The target was a pyridoxamine 5'-phosphate oxidase N-terminal domain-containing protein.

Target sequence: MGDQTNDHSDYTDSYEDVSKFVLSGDREATLLEKQTECTFMWTTSTGDPVGVIMNFVYLDGAFWVTCTRRRKRVPAVEARPRVSVAISSRGTDIGVSQAVTYKGDAEVLDDRATLDWFYPVLAAKVRPGDATKQAAFVAHLDSPGRMVIKITPDTRIGFDSEAMFANSPAGSTTTTV

Starting binder sequence: KILDFINDVVEMFPDESVNKVDKLADKYEASGGTDNPILREILEELARLIKKFPSPLLDDKKETIKKALEELDKQ

The predicted pose of the binder on its target:
């Protein structure tokens, strides 16, 4: 990528120009706070990509999800810890299209200390403002064989449609309707 | 193994709809994989889910569940 010239009406030849549409740190933090679901993606032993929707928490620089160890994803990530996580604004009250994808390393955890802090944190996120439902959710989660997957991200790609359209001369002026 | 099959079916349904199966599967594992009344409950719940969320992709699993329930009836 040697050429940084950006004379086009569409920023097609500069990574700086495309970076203006990436999800800002404040809007990323809001997205990760408001969204309760992610797509968790891993690879099978034959190299197939697989993704499932899981509730998540973002905390201490990592993504945290949970499932029973019976799920095929558990031995898969133990063997091949490179995974990805995608979060979008759909289903939230954010009102604009946002998405972020992370690549990182998965670690399977089942120690009591991890479970004891994670379950209440997840329950508070998924059942906000309802202590009775939170307690019921913790009781549901705290079952034999349930474990946590910690994903430590090292690569991030974000997109924010509001930032894109706000900076588009034609799109912004034509959408005054 | 029957627990692997159970999990393969479970993964085809929304997470919120399979909590009962997972709870029963925990009990079945705690029995050492020998509690046939619990296995029957699991298989019946899977059959109920397939009826509620039908798909041609589930036809072979539906037949396997039917055969497994018939095998339990012989005991």
């Amino acid at each position: 990528m040697g050429d940084q010239t950006n004379d086009h009406s569409d920023y097609t030849d500069s990574y700086e120009d495309v970076s203006k549409f990436v999800l800002s740190g404040d809007r990323e933090a809001t997205l990760l706070e408001k969204q309760t679901e992610c797509t968790f993606m891993w690879t099978t032993s034959t190299g197939d990509p697989v993704g499932v929707i899981m509730n998540f928490v973002y905390l201490d620089g990592a993504f945290w999800v949970t499932c029973t160890r019976r799920r095929k994803r558990v031995p898969a990530v133990e063997a091949r810890p490179r995974v990805s996580v995608a979060i979008s604004s759909r289903g939230t009250d954010i009102g604009v299209s946002q998405a972020v994808t992370y690549k990182g390393d998965a670690e399977v955890l089942d120690d009591r200390a991890t479970l004891d802090w994670f379950y209440p944190v997840l329950a508070a996120k998924v059942r906000p403002g309802d202590a009775t439902k939170q307690a019921a959710f913790v009781a549901h989660l705290d079952s034999p064989g349930r474990m946590v997957i910690k994903i430590t991200p090292d690569t991030r790609i974000g997109f924010d449609s509001e930032a894109m359209f706000a900076n588009s001369p034609a799109g912004s002026t034509t959408t005054t309707v | 193994k029957i627990l692997d099959f159970i999990n393969d079916v479970v993964e085809m349904f929304p997470d919120e709809s399979v909590n009962k199966v997972d709870k029963l599967a925990d009990k079945y594992e705690a029995s050492g994989g020998t509690d046939n009344p619990i296995l029957r409950e699991i298989l019946e719940e899977l059959a109920r889910l397939i009826k509620k969320f039908p798909s041609p992709l589930l036809d072979d699993k539906k037949e396997t569940i039917k055969k497994a329930l018939e095998e339990l009836d012989k005991q």

Every structure and binding outcome described here was predicted by computation rather than measured.

## Design 1

Binder Val10 to Ala, in helix 1, was paired with Lys20 to Tyr, in helix 2. Val10 had grazed the target's Arg71, and Lys20 had no stable partner. Modeling suggested that the binder gained affinity, and this design became the baseline. Neither position changed its contacts, but binder Asn19, Asp22 and Lys23 newly engaged the target's Arg146, Thr68 and Ser143, respectively. Helix 2 may have seated better, though neither edit could be credited alone.

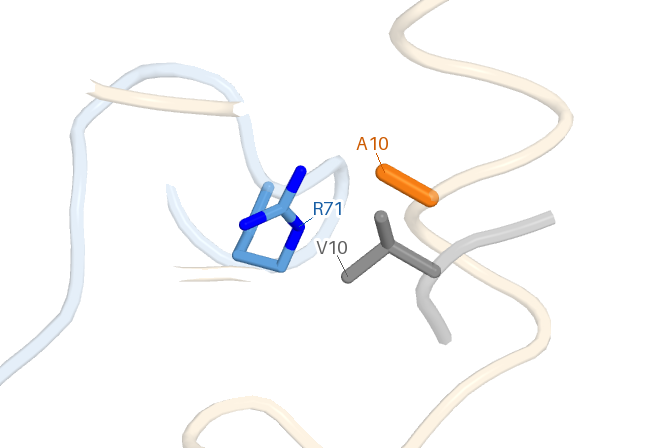
Val10 to Ala beside target Arg71, with the old side chain gray, the new one orange and target residues blue. The close-ups each come from a single predicted structure, whose polar contacts are dashed; a bond that most other predictions lack is treated as absent in the text.

## Design 2

Ala25 to Phe enlarged a helix 2 residue that lay against the target's Arg70 and hydrogen-bonded to it through the backbone. The predicted outcome was a loss. Phe25 still touched Arg70, but the hydrogen bond disappeared and binder Lys23 left target Ser143. The ring probably crowded a close approach.

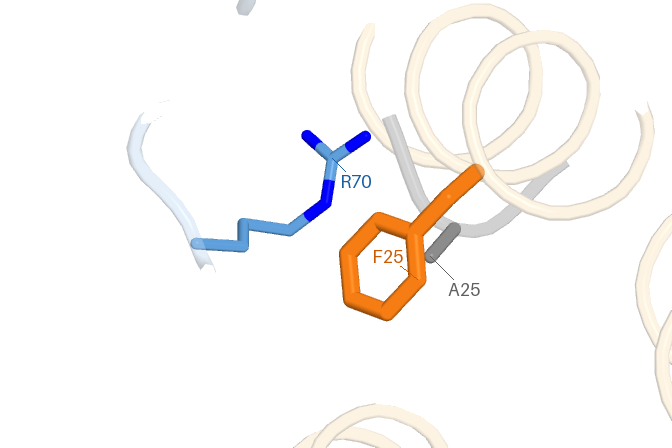
Ala25 to Phe beside target Arg70.

## Design 3

Asn7 to Asp, in helix 1, came with Val18 to Ala, in helix 2. Asn7 had rested on the target's Arg70, while Val18 brushed Arg71. Predicted binding stayed about where it was, and the baseline stood. Asp7 added a salt bridge to Arg70, with no evident net benefit, and Ala18 remained peripheral.

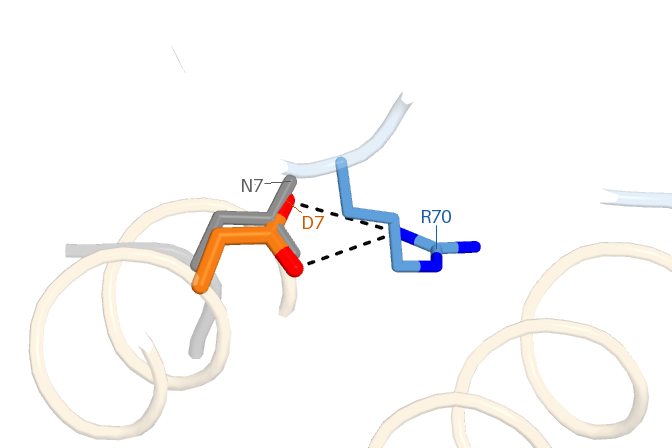
Asn7 to Asp beside target Arg70.

## Design 4

The edits were Glu11 to Val and Lys23 to Arg. In helix 1, Glu11 had formed a salt bridge with the target's Arg71 and a hydrogen bond to the Lys72 backbone. Lys23 had bonded to the target's His140 backbone and leaned on Ser143. Modeling suggested that the binder roughly retained its affinity, and neither edit was kept. Val11 gave up the polar contacts, while Arg23 bonded to the target's Ala139 backbone and lay against His140 and Ser143, possibly compensating.

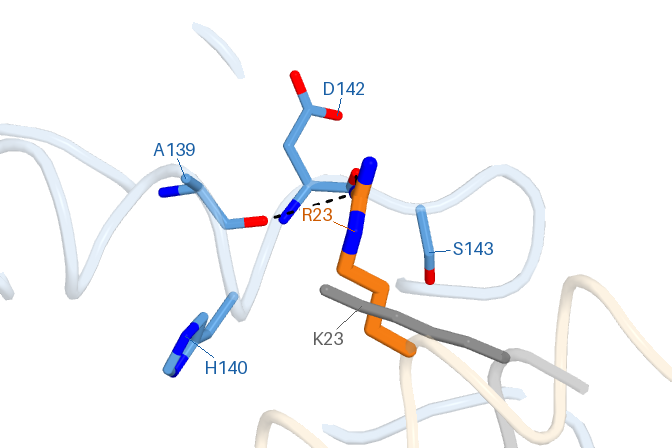
Lys23 to Arg near target Ala139, His140, Asp142 and Ser143.

## Design 5

Asp26 to Glu and Glu29 to Ile altered helix 2 acids that both paired with the target's Arg70. The computed result was a large loss. Glu26 kept its salt bridge and reached target Pro144, but Ile29 only skimmed Arg70. Removing a charge partner was a plausible cause, although the longer acid at 26 may also have fitted poorly.

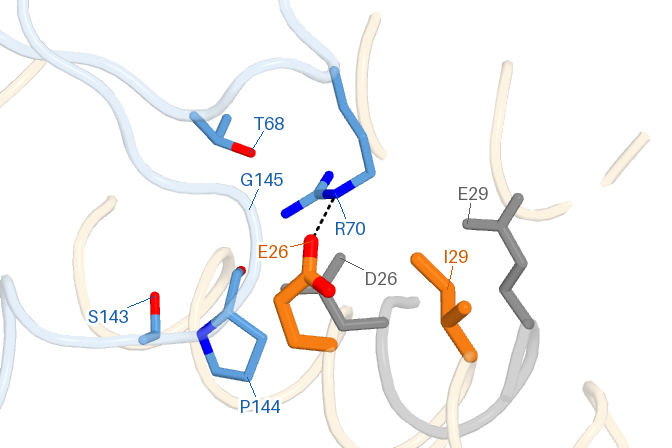
Asp26 to Glu and Glu29 to Ile near target Thr68, Arg70 and Ser143 to Gly145.

## Design 6

Asn7 to Asp returned, alongside Asp22 to Tyr. Asn7 had touched the target's Arg70, and Asp22 had sat against Thr68 while forming a salt bridge with Arg71. Predicted binding got much worse, and the complex could not be modeled reliably. Since Asp7 had been tolerated in design 3, suspicion fell on the bulky, uncharged tyrosine.

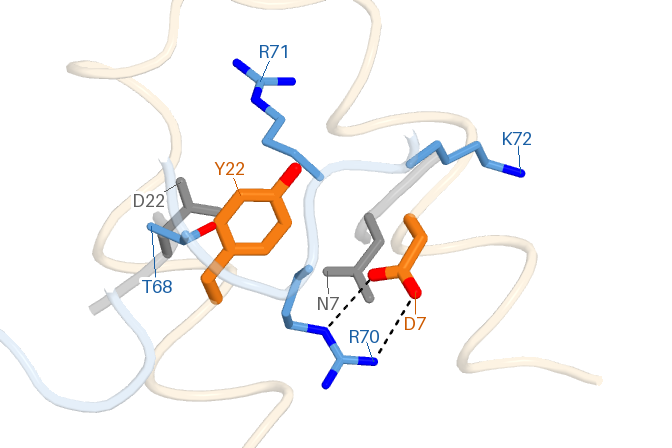
Asp22 to Tyr and Asn7 to Asp near target Thr68, Arg70, Arg71 and Lys72.

## Design 7

Glu11 to Asp shortened the acid that contacted the target's Arg71 and Lys72, while Ala47 to Leu changed a helix 3 position with no lasting target contact. Modeling suggested a gain in affinity, and both edits entered the baseline. Asp11 bridged the target's Arg71 and Arg73. Binder Asp15, in the following loop, left Arg73 to lie against target Met54 and bond to the Asn55 backbone. The shorter acid may have permitted this rearrangement, but an indirect contribution from Leu47, still off the interface, could not be excluded.

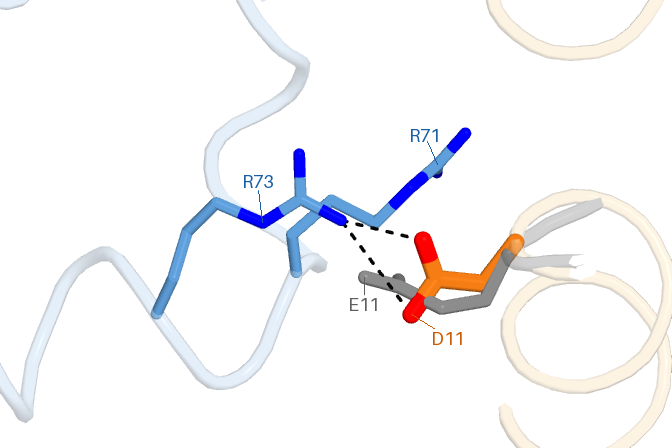
Glu11 to Asp near target Arg71 and Arg73, with the old binder overlaid on the new pose.

## Design 8

Ala10 to Arg was combined with Lys23 to Arg. Ala10 had lightly touched the target's Arg71, while Lys23 now bonded to the Ala139 backbone and rested on His140 and Ser143. The predicted outcome was a severe loss, with no dependable placement of the binder. Arg23 had been tolerated in design 4, so repulsion between Arg10 and the target's Arg71 seemed the likelier explanation.

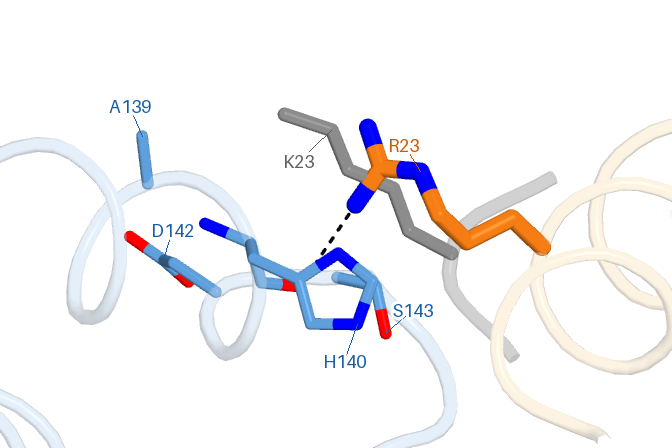
Lys23 to Arg near target Ala139, His140, Asp142 and Ser143.

## Design 9

Asn7 to Asp was made alone. In this baseline, Asn7 lay against the target's Arg70 and Arg71, hydrogen-bonding to the backbone of the former and to the latter. Predicted binding got far worse. Asp7 exchanged those bonds for a salt bridge to Arg70, and binder Asp15 slipped from target Asn55 back to Arg73. Unlike a carboxylate, an amide can donate hydrogen bonds. That probably mattered more here than in design 3, whose baseline lacked these bonds.

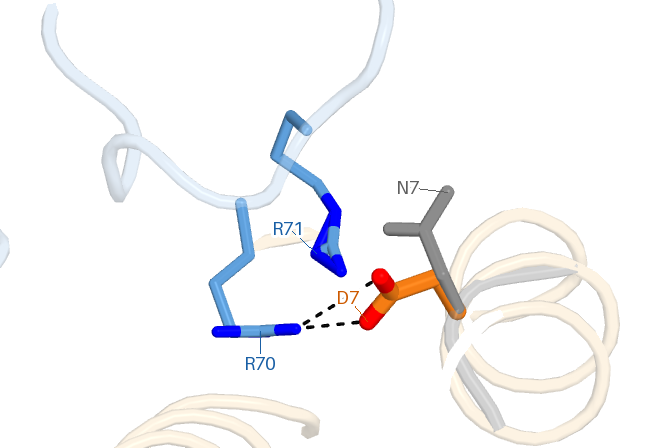
Asn7 to Asp near target Arg70 and Arg71, with the old binder overlaid on the new pose.

## Design 10

Asn7 to Thr put a shorter, branched side chain in place of the amide bonded to the target's Arg70 and Arg71. Modeling suggested that the binder lost much of its affinity. The pose moved, Thr7 settled against target Lys72, and binder Asp11 lost its salt bridge to Arg73. A hydroxyl apparently could not reproduce asparagine's reach and geometry.

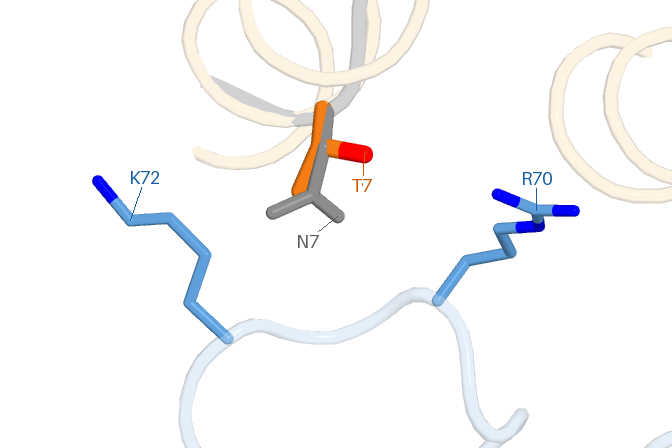
Asn7 to Thr near target Arg70 and Lys72, with the old binder overlaid on the new pose.

## Design 11

Asp22 to Phe accompanied Glu29 to Arg. Asp22 had formed salt bridges with the target's Arg70, Arg71 and Arg146, and Glu29 with Arg70. The computed outcome was a large loss, and no trustworthy complex emerged. Either burying a ring among arginines or reversing a charge beside them could have been responsible.

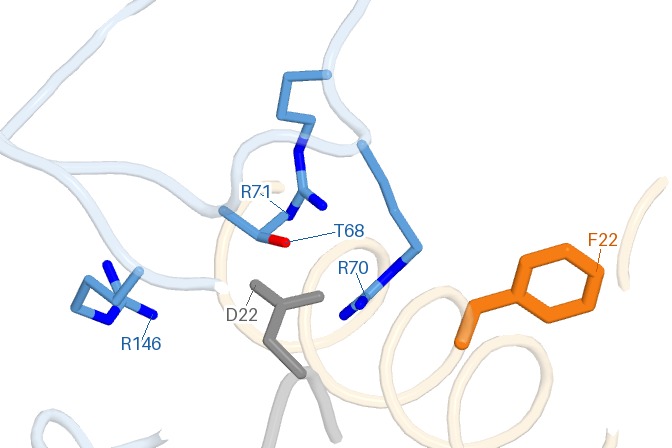
Asp22 to Phe, overlaid on the baseline pose, near target Thr68, Arg70, Arg71 and Arg146.

## Design 12

Asn19 to His and Tyr20 to Gln changed neighbors in helix 2, both of which now lay against the target's His140. Asn19 also touched Leu141 and hydrogen-bonded to Arg146. Predicted binding got much worse, leaving the pose uncertain. Histidine may have been too large for that spot, or glutamine a poor substitute for an aromatic surface.

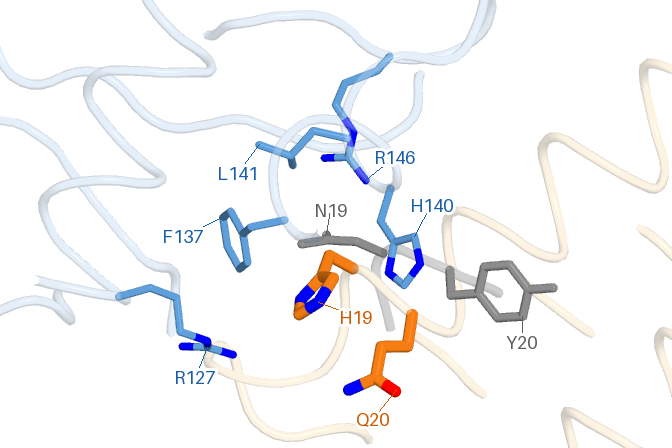
Asn19 to His and Tyr20 to Gln, overlaid on the baseline pose, near target Arg127, Phe137, His140, Leu141 and Arg146.

## Design 13

Glu16 to Ala was paired with Lys23 to Ile. Glu16, in the loop, had formed a salt bridge with the target's Arg127 and touched Phe137, but also sat near the like-charged Glu37. Lys23 had bonded to the target's Ala139 backbone. Modeling suggested a steep loss of affinity. Ala16 only grazed target Asn55, and binder Asp15 lost its bond there. Ile23 still touched the target's His140 and Ser143 but could not donate the hydrogen bond, which may have contributed.

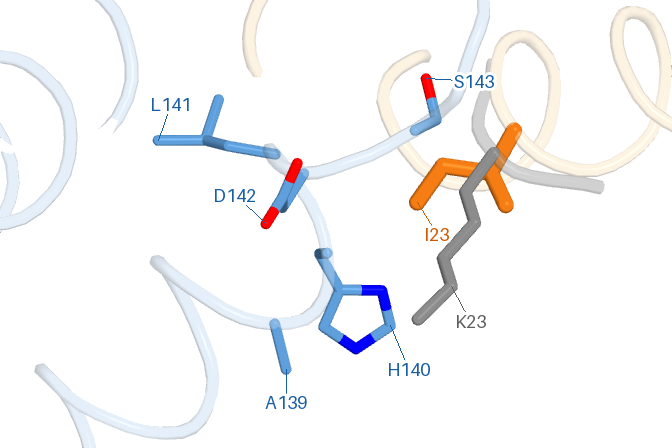
Lys23 to Ile near target Ala139 through Ser143.

## Design 14

Asp26 to Pro replaced a residue that paired with the target's Arg70, rested on Ser143 and Pro144, and hydrogen-bonded to Ser143 and the Gly145 backbone. The predicted result was a large loss, with no credible binding pose. Proline cannot supply those polar contacts and probably distorted helix 2 as well.

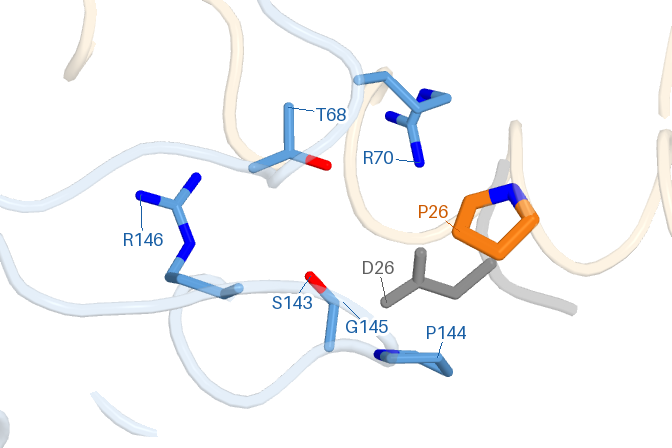
Asp26 to Pro near target Thr68, Arg70 and Ser143 through Arg146.

## Design 15

Asn7 to Asp and Lys23 to Asp placed acids where the binder had hydrogen-bonded to the target's Arg70 and Arg71, and to Ala139, respectively. Predicted binding got far worse. The binder shifted, Asp7 paired with Arg70, and Asp23 found no stable partner. Asp7 alone had been very costly in design 9, so the share due to Asp23 was unclear.

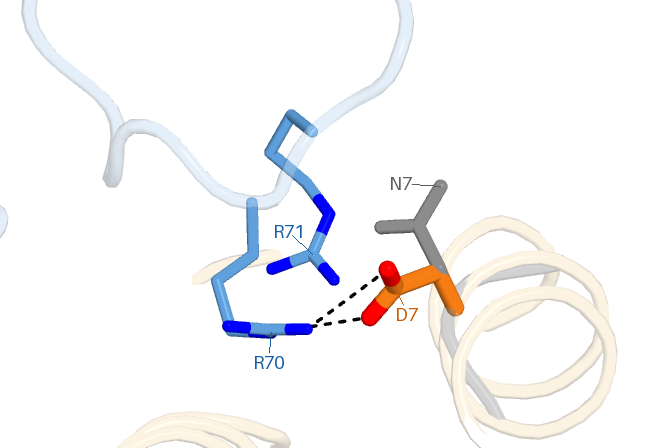
Asn7 to Asp near target Arg70 and Arg71, with the old binder overlaid on the new pose.

## Design 16

Glu16 to Gly removed the loop side chain that contacted the target's Arg127 and Phe137 and lay near Glu37. Modeling suggested that the binder gained affinity, and the edit was kept. Gly16 only brushed the target's Asn55 and Phe137, while binder Asp15 added a hydrogen bond from its own backbone to Asn55. Glycine's flexibility may have let the loop settle. Relief of charge repulsion may also have helped, although Ala16 offered that too in design 13, where Ile23 confounded the comparison.

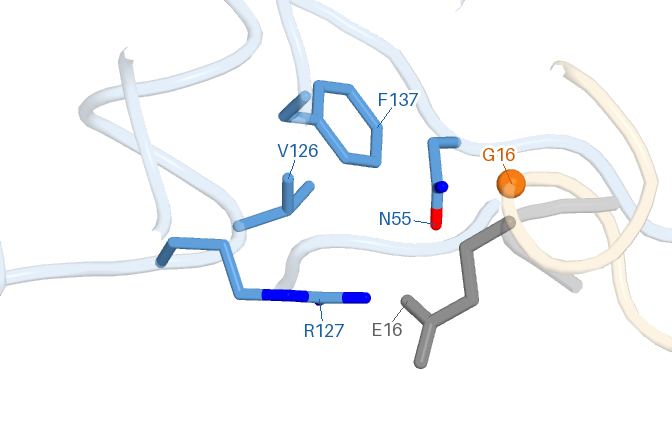
Glu16 to Gly near target Asn55, Val126, Arg127 and Phe137.

## What the predictions favored

Design 16 was the best overall, with a confidently modeled interface and far better predicted binding than the start. It carried Val10 to Ala, Glu11 to Asp, Glu16 to Gly, Lys20 to Tyr and Ala47 to Leu.

Final binder sequence: KILDFINDVADMFPDGSVNYVDKLADKYEASGGTDNPILREILEELLRLIKKFPSPLLDDKKETIKKALEELDKQ

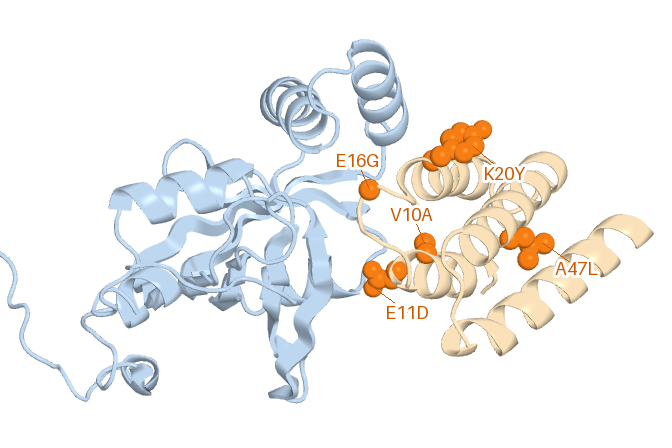
The final complex, with the target pale blue, the binder pale orange and side chains that differ from the start as orange spheres.

The predictions favored acids facing the target's arginines: binder Asp11 toward Arg71 and Arg73, Asp22 toward Arg70, Arg71 and Arg146, Asp26 toward Arg70, and Glu29 toward Arg69 and Arg70. Position 7 was the exception, preferring asparagine's neutral amide.

Along the target's Ala139 to Ser143 stretch, the models favored keeping binder Asn19, Tyr20 and a long hydrogen-bond donor at 23, though none was tested alone. In the binder's loop, they favored Gly16 with Asp15 against the target's Met54 and Asn55.

Single edits argued against Asp or Thr at binder position 7, Phe at 25 and Pro at 26. Paired edits argued, less conclusively, against aromatics at 22, Arg at 10, Ile or Asp at 23, and loss of the acid at 29.